Mutating a minibinder against a CHRD domain-containing protein

The surface this binder covers is a set of strands and their bordering loops, where hydrophobic side chains lie beside polar and charged ones. It belongs to a CHRD domain-containing protein from a Deltaproteobacteria bacterium, and the sequence may represent just one domain. Every structure and outcome here is a computed prediction, and none comes from an assay.

Target sequence: MARPWLGFLFALAACGDDAATATPDAAQPIPDAPAGLSTTCDGACKTTSITAAMAMTRTLDHGIYGVNRTPAGTLHIEVHKGGAAGCPTMTSPTPDYSLVLGAMPIPTSTAKSSSAGNLLDFKGDLLGGPLGKMATTVMLTPVAYKDGDFIALDIDLAFSPGTATGHIHAVHCASLDDP

Starting binder, 63 residues: MKREKKRRQGKHIIKVILRRILKYFKENGLDIEDYEEQLLEYFSEMEEKYGEENLFKEFKSLA

In silico complex, binder last:
Amino acid sequence: MARPWLGFLFALAACGDDAATATPDAAQPIPDAPAGLSTTCDGACKTTSITAAMAMTRTLDHGIYGVNRTPAGTLHIEVHKGGAAGCPTMTSPTPDYSLVLGAMPIPTSTAKSSSAGNLLDFKGDLLGGPLGKMATTVMLTPVAYKDGDFIALDIDLAFSPGTATGHIHAVHCASLDDP
Amino acid sequence: MKREKKRRQGKHIIKVILRRILKYFKENGLDIEDYEEQLLEYFSEMEEKYGEENLFKEFKSLA
């Protein structure tokens, strides 16, 4: 029942001298150079904290994501204040605030990327009138990703009335996968 | 091709946003007509950026 979990743990721990890797042979002999994005996220990495600084300042603290089919190879990410404690259902309360990042490319490195960005003010005390605003700039910096599990990233979004900045740890919700 | 991909991204994010707003209205017993100007302002921004039209009409049809 925990068999696949045990096997993959020891592969990473054994990369000491790489024993096998000769220096400048024909192969890629860089045993300590990671080829991609981290698949683990611990400590502060697992804490969602987005500061939305508009007419007022609010913190969004619950991140979730799904995998888009259209366009393929992208993620749909939401961060909320209020609402569901886990994955939303039809009976979950509506959040006070929601940040929606549409179509972030599935990251393979820490290279910065972008997406669509929208901030929704259901409580009516953040944006100064409109129910939502679109970001004018969206900068996303991947931190870690594990398919079917989580994505962690830092964000820096600009809006005409302000900014949304901070760290997201978004867990996978199958209900957010784009059918 | 680039413009078609951006429009498909925009349609997906717009659909999510319309559903979130609609859920809020239903749960709180709000009348969409009372928020028409606020919604039109927001939807106009999306229409311009993503090349969409009549989002307010589409929103009302989902209700």

The binder meets the target with two helices. Each design is compared with the parent sequence, the best one so far, and mutations are always in the binder.

What does isoleucine do in place of Lys49, a second-helix residue resting against the target's Met134? The mutation is predicted to be harmless, though no gain, and the parent stays. Isoleucine keeps the contact, which suggests that lysine contributes its carbon chain more than its charge.

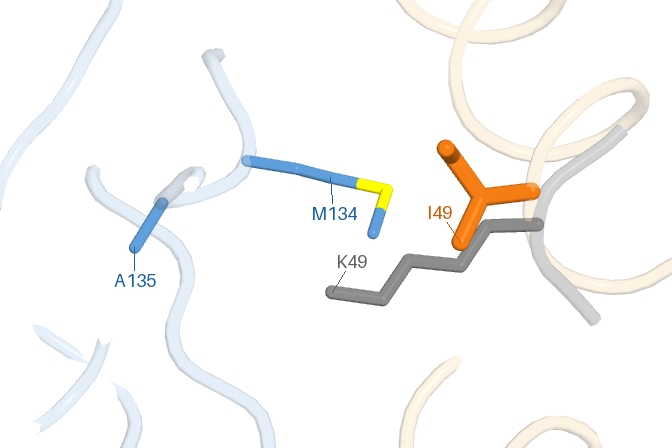
Isoleucine in place of Lys49 near the target's Met134, with the old side chain gray, the new one orange and target residues blue. The close-ups each come from a single predicted structure, whose polar contacts are dashed; the text counts only contacts that most of the models share.

How does lysine fare in place of His12, which grazes the target's Asn68 and Thr70 from the first helix? Predicted binding is much stronger, and this becomes the parent sequence. Lys12 forms a salt bridge with the target's Asp178, hydrogen bonds to Asn68 and the Leu176 backbone, and lies against His76. Its length and positive charge probably let it engage partners that histidine misses.

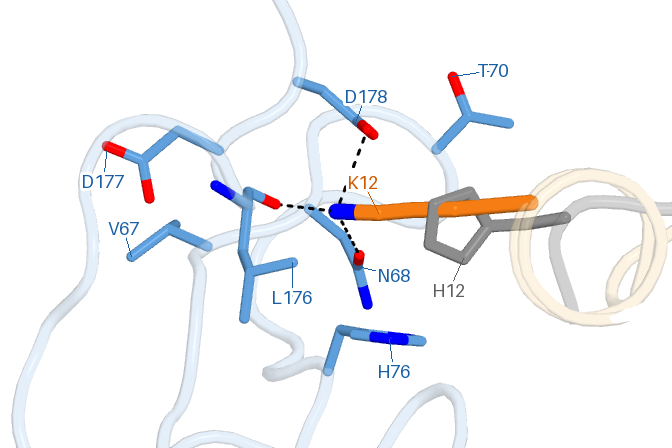
Lysine in place of His12, with the target's Asn68, His76, Leu176 and Asp178.

What about phenylalanine in place of Tyr24, with lysine in place of Tyr42? Tyr24, in the first helix, touches the target's Thr94 and Phe122 and hydrogen bonds to the Phe122 backbone. Tyr42, in the second, covers the target's Leu120, Gly132 and Lys133 and hydrogen bonds to Asn118. The design ranks far worse and has no reliable placement. Lys42 is the likelier cause, since it trades a ring for a positive charge near the target's Lys133.

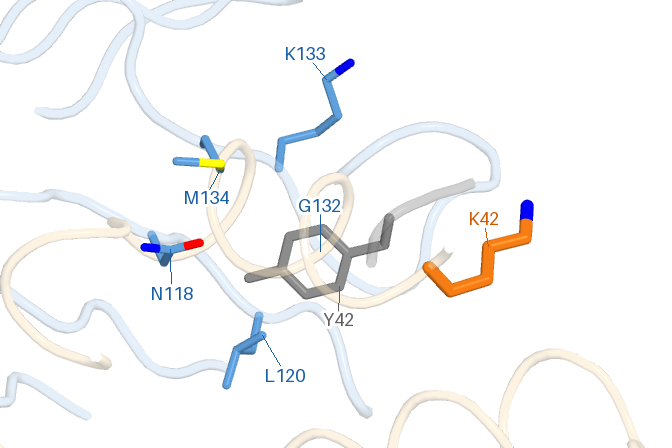
Lysine in place of Tyr42, overlaid on the parent's pose, near the target's Asn118, Leu120 and Lys133.

Does glutamine work in place of Lys23, which hydrogen bonds from the first helix to the backbone of the target's Ser92? It comes out far behind in the prediction. Gln23 makes no lasting contact, perhaps because it is shorter and uncharged, though one lost bond hardly explains so large a drop.

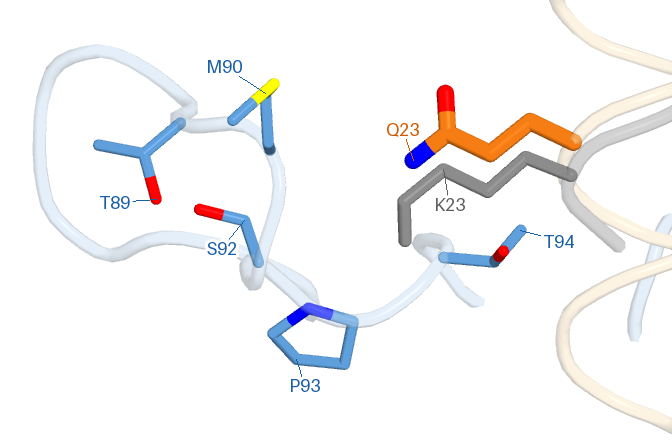
Glutamine in place of Lys23, beside the target's Ser92, Pro93 and Thr94.

What follows from lysine in place of Met1, away from the interface, and phenylalanine in place of Tyr42, the ring over the target's Leu120? The design ranks about level, so the parent stays. Lys1 makes no steady contact, while Phe42 loses the hydrogen bond to the target's Asn118 but covers the same patch. The ring appears to matter more than the hydroxyl.

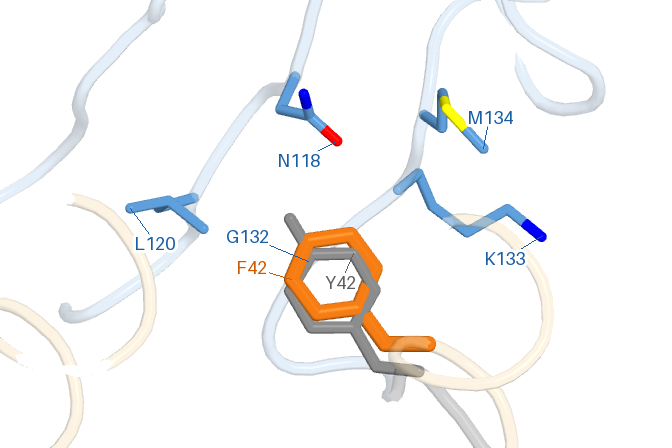
Phenylalanine in place of Tyr42, with the target's Asn118, Leu120, Gly132 and Lys133.

How does the binder take phenylalanine in place of Arg20, histidine in place of Glu27 and glutamine in place of Glu45? On the target, Arg20 pairs with Glu78, Glu27 hydrogen bonds to Thr94, and Glu45 pairs with Lys133 and bonds to the Met134 backbone. Predicted binding is much weaker. The binder shifts, taking Phe20 to the target's His76 and Val100 and His27 to Ser175, while Gln45 only skims the surface. Lost charge pairing is a plausible cause, as Lys12 also parts from the target's Asp178.

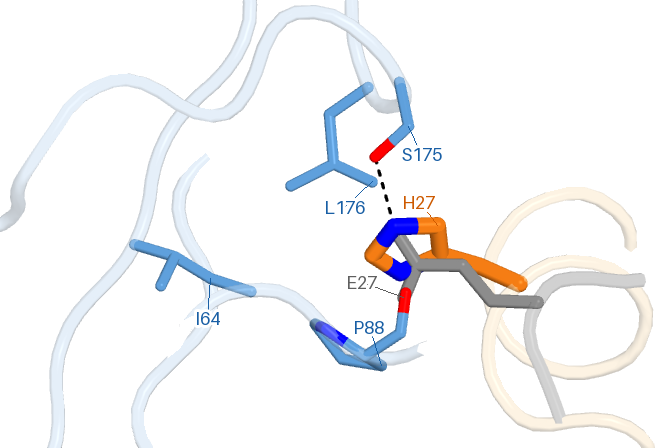
Histidine in place of Glu27, with the parent overlaid on the new pose, near the target's Pro88, Ser175 and Leu176.

What happens with aspartate in place of Tyr42 and tyrosine in place of Met46, second-helix neighbors that touch the target's Leu120 and Met134 respectively? The pair is predicted to be very harmful, and the binder's position becomes uncertain. A short acid is probably poor cover for leucine, and the bulkier Tyr46 may crowd the interface.

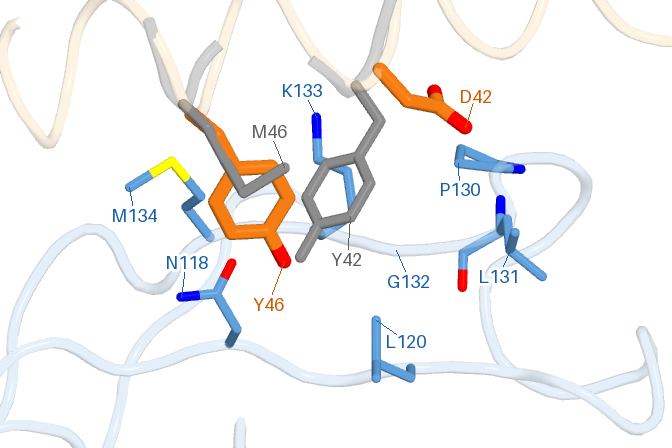
Aspartate in place of Tyr42 and tyrosine in place of Met46, overlaid on the parent's pose, near the target's Leu120 and Met134.

Can leucine serve in place of Tyr24, with glutamine in place of Phe25? The old rings lie against the target's Phe122 and, lightly, Leu131. This design ranks far worse, without a dependable binding mode. Removing both rings may strip hydrophobic contact or loosen the binder's own core.

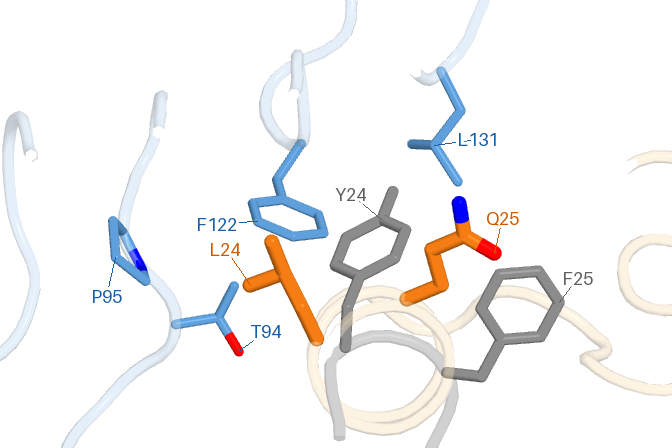
Leucine in place of Tyr24 and glutamine in place of Phe25, overlaid on the parent's pose, near the target's Phe122 and Leu131.

What is the effect of aspartate in place of Gln9, which brushes the target's Pro71, and glutamate in place of Lys12, the partner of its Asp178? Predicted binding is far weaker. Asp9 still brushes the proline, but Glu12 keeps none of lysine's contacts. The charge reversal probably turns attraction to the target's Asp178 into repulsion.

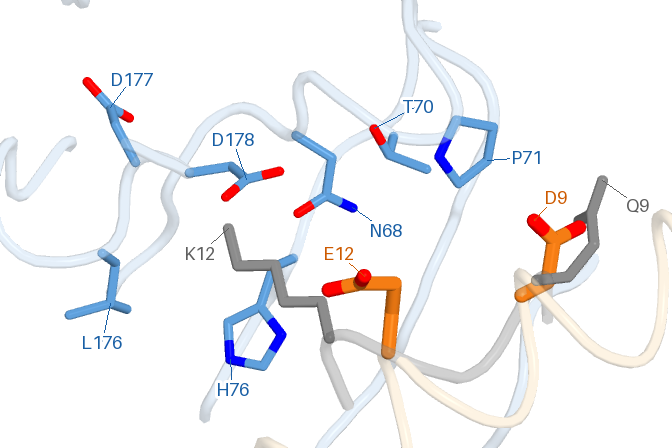
Aspartate in place of Gln9 and glutamate in place of Lys12, with the target's Pro71 and Asp178.

Where does phenylalanine in place of Tyr42 lead when joined by leucine in place of Met46, which rests on the target's Met134? The design comes out behind in the prediction. Phe42 again covers the target's Leu120, but Leu46 leaves Met134 and only grazes Asn118. Since Phe42 is tolerated in an earlier design, suspicion falls on leucine's shorter, branched chain.

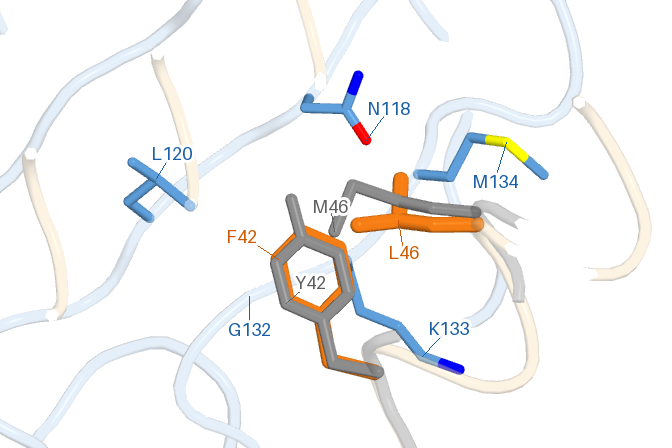
Phenylalanine in place of Tyr42 and leucine in place of Met46, with the target's Asn118, Leu120 and Met134.

What if glycine goes in place of Tyr42 and tyrosine in place of Met46, over the target's Leu120 and Met134? The result ranks much worse, with no trustworthy placement. A ring one turn along apparently cannot replace the one at 42, and glycine may also weaken the helix.

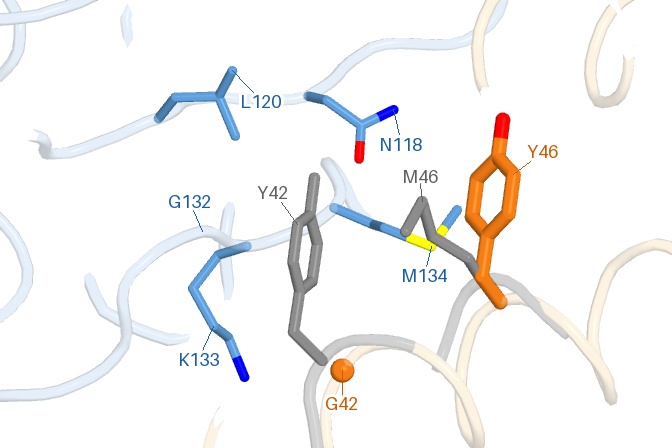
Glycine in place of Tyr42 and tyrosine in place of Met46, overlaid on the parent's pose, near the target's Leu120 and Met134.

How about arginine in place of Ile17, alanine in place of Tyr42 and arginine in place of Glu45? The first two old residues share the target's Asn118 and Leu120, and the third pairs with its Lys133. Together the mutations are predicted to be very harmful, and the binder finds no settled position. Reduced hydrophobic cover and a positive charge facing the target's lysine could both contribute.

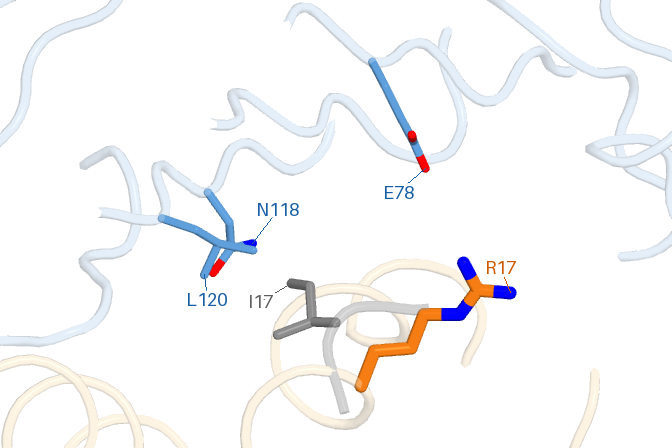
Arginine in place of Ile17, overlaid on the parent's pose, near the target's Glu78, Asn118 and Leu120.

What comes of glycine in place of Lys12, glutamine in place of Tyr42 and aspartate in place of Tyr50? The old side chains meet the target's Asp178, Leu120 and Met134 respectively. Predicted binding is much weaker, and the arrangement is unclear. A salt bridge and two rings go at once, so no single mutation can be blamed.

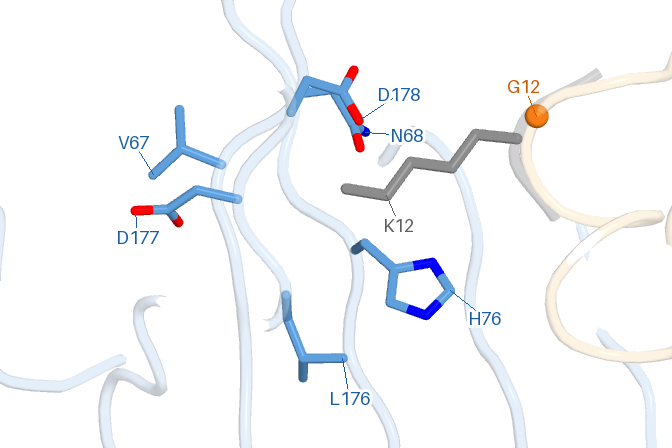
Glycine in place of Lys12, overlaid on the parent's pose, near the target's Asn68, His76 and Asp178.

How do phenylalanine in place of Lys12 and proline in place of Glu45 fare, where the old residues pair with the target's Asp178 and Lys133? They come out far behind in the prediction. The binder moves, and neither new residue holds a contact. Both salt bridges are lost, and proline may also distort the second helix.

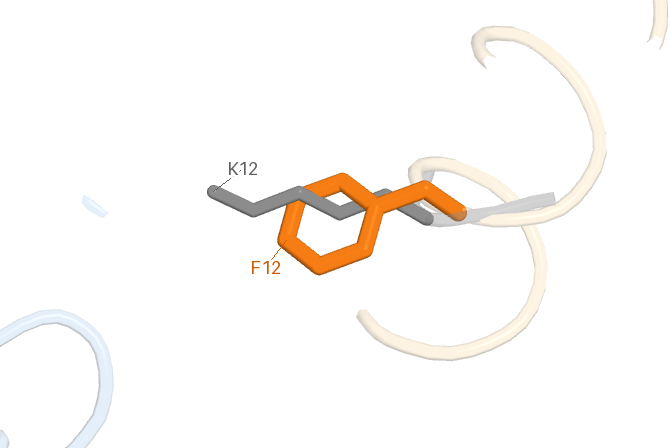
Phenylalanine in place of Lys12, with the parent overlaid on the new pose and no target residue close enough to draw.

What does glycine do in place of Val16, which sits against the target's His76? It ranks far worse. The binder shifts, Gly16 has no stable contact, and Lys23 loses its bond to the target's Ser92. Valine probably helps seat the first helix, which glycine may also make floppier.

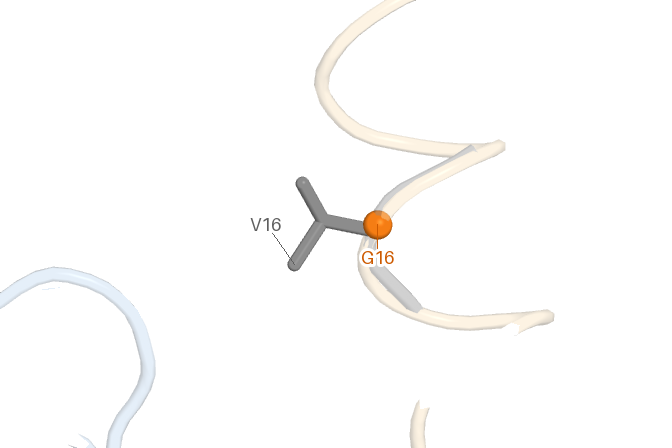
Glycine in place of Val16, with the parent overlaid on the new pose and no target residue close enough to draw.

What about glutamate in place of Gln9, lightly touching the target's Pro71, and tyrosine in place of Ile21, which meets its Leu131 from the first helix? Predicted binding is stronger, and both mutations enter the parent sequence. Glu9 touches the target's Ala103, while Tyr21 spans Leu120, Phe122 and Leu131 and hydrogen bonds to the Leu131 backbone. Fuller coverage of this hydrophobic patch is the likely reason, although tyrosine is not tested alone.

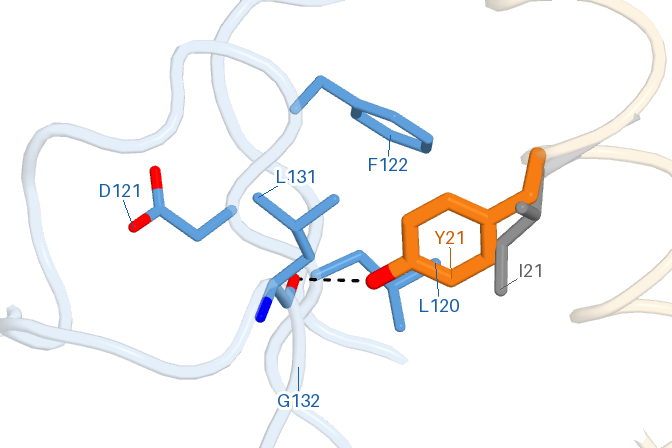
Tyrosine in place of Ile21, with the target's Leu120, Phe122 and Leu131.

What results from lysine in place of Met1, threonine in place of Ile13 and phenylalanine in place of Tyr24? Met1 is off the interface, Ile13 touches the target's Gly102, and Tyr24 lies on its Thr94 and Phe122. The design comes out ahead in the prediction, and all three are kept. Lys1 stays clear, Thr13 only skims the target's strands, and Phe24 keeps its packing without the hydrogen bond. These contacts do not explain the gain, but tolerance of Phe24 supports blaming Lys42 for the earlier pair's drop.

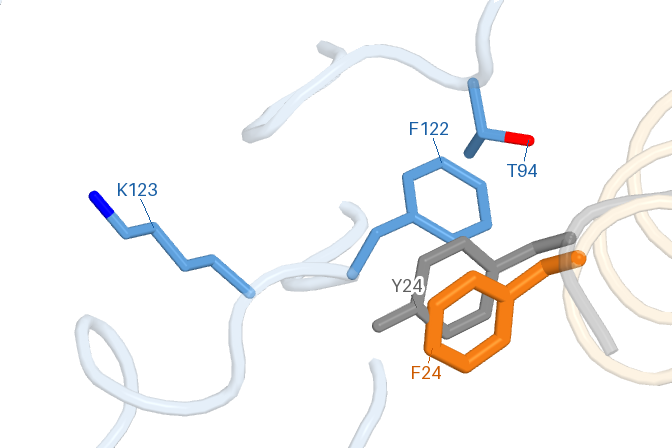
Phenylalanine in place of Tyr24, with the target's Thr94, Phe122 and Lys123.

This design is the best overall, ranking far better than the start with a confidently predicted interface. It carries Lys1, Glu9, Lys12, Thr13, Tyr21 and Phe24.

Final binder: KKREKKRREGKKTIKVILRRYLKFFKENGLDIEDYEEQLLEYFSEMEEKYGEENLFKEFKSLA

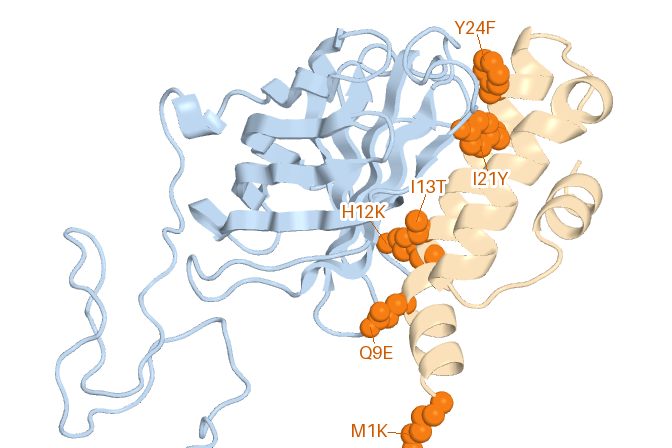
The final complex, with the target pale blue, the binder pale orange and side chains that differ from the start as orange spheres.

The predictions favor a binder that covers the target's Leu120, Phe122 and Leu131 with aromatic rings: tyrosine at 21, and tyrosine or phenylalanine at 24 and 42. Single mutations give the clearest support to Lys12 facing the target's Asp178, Val16 against His76 and Lys23 reaching Ser92. Combined mutations suggest keeping Arg20 and Glu45 opposite the target's Glu78 and Lys133, Ile17 on Leu120, and a flexible Met46 on Met134.

Positions 1 and 49 appear more forgiving. The predictions argue against an acid at 12, nonaromatic residues at 42, and glycine or proline at the helical contact positions tried.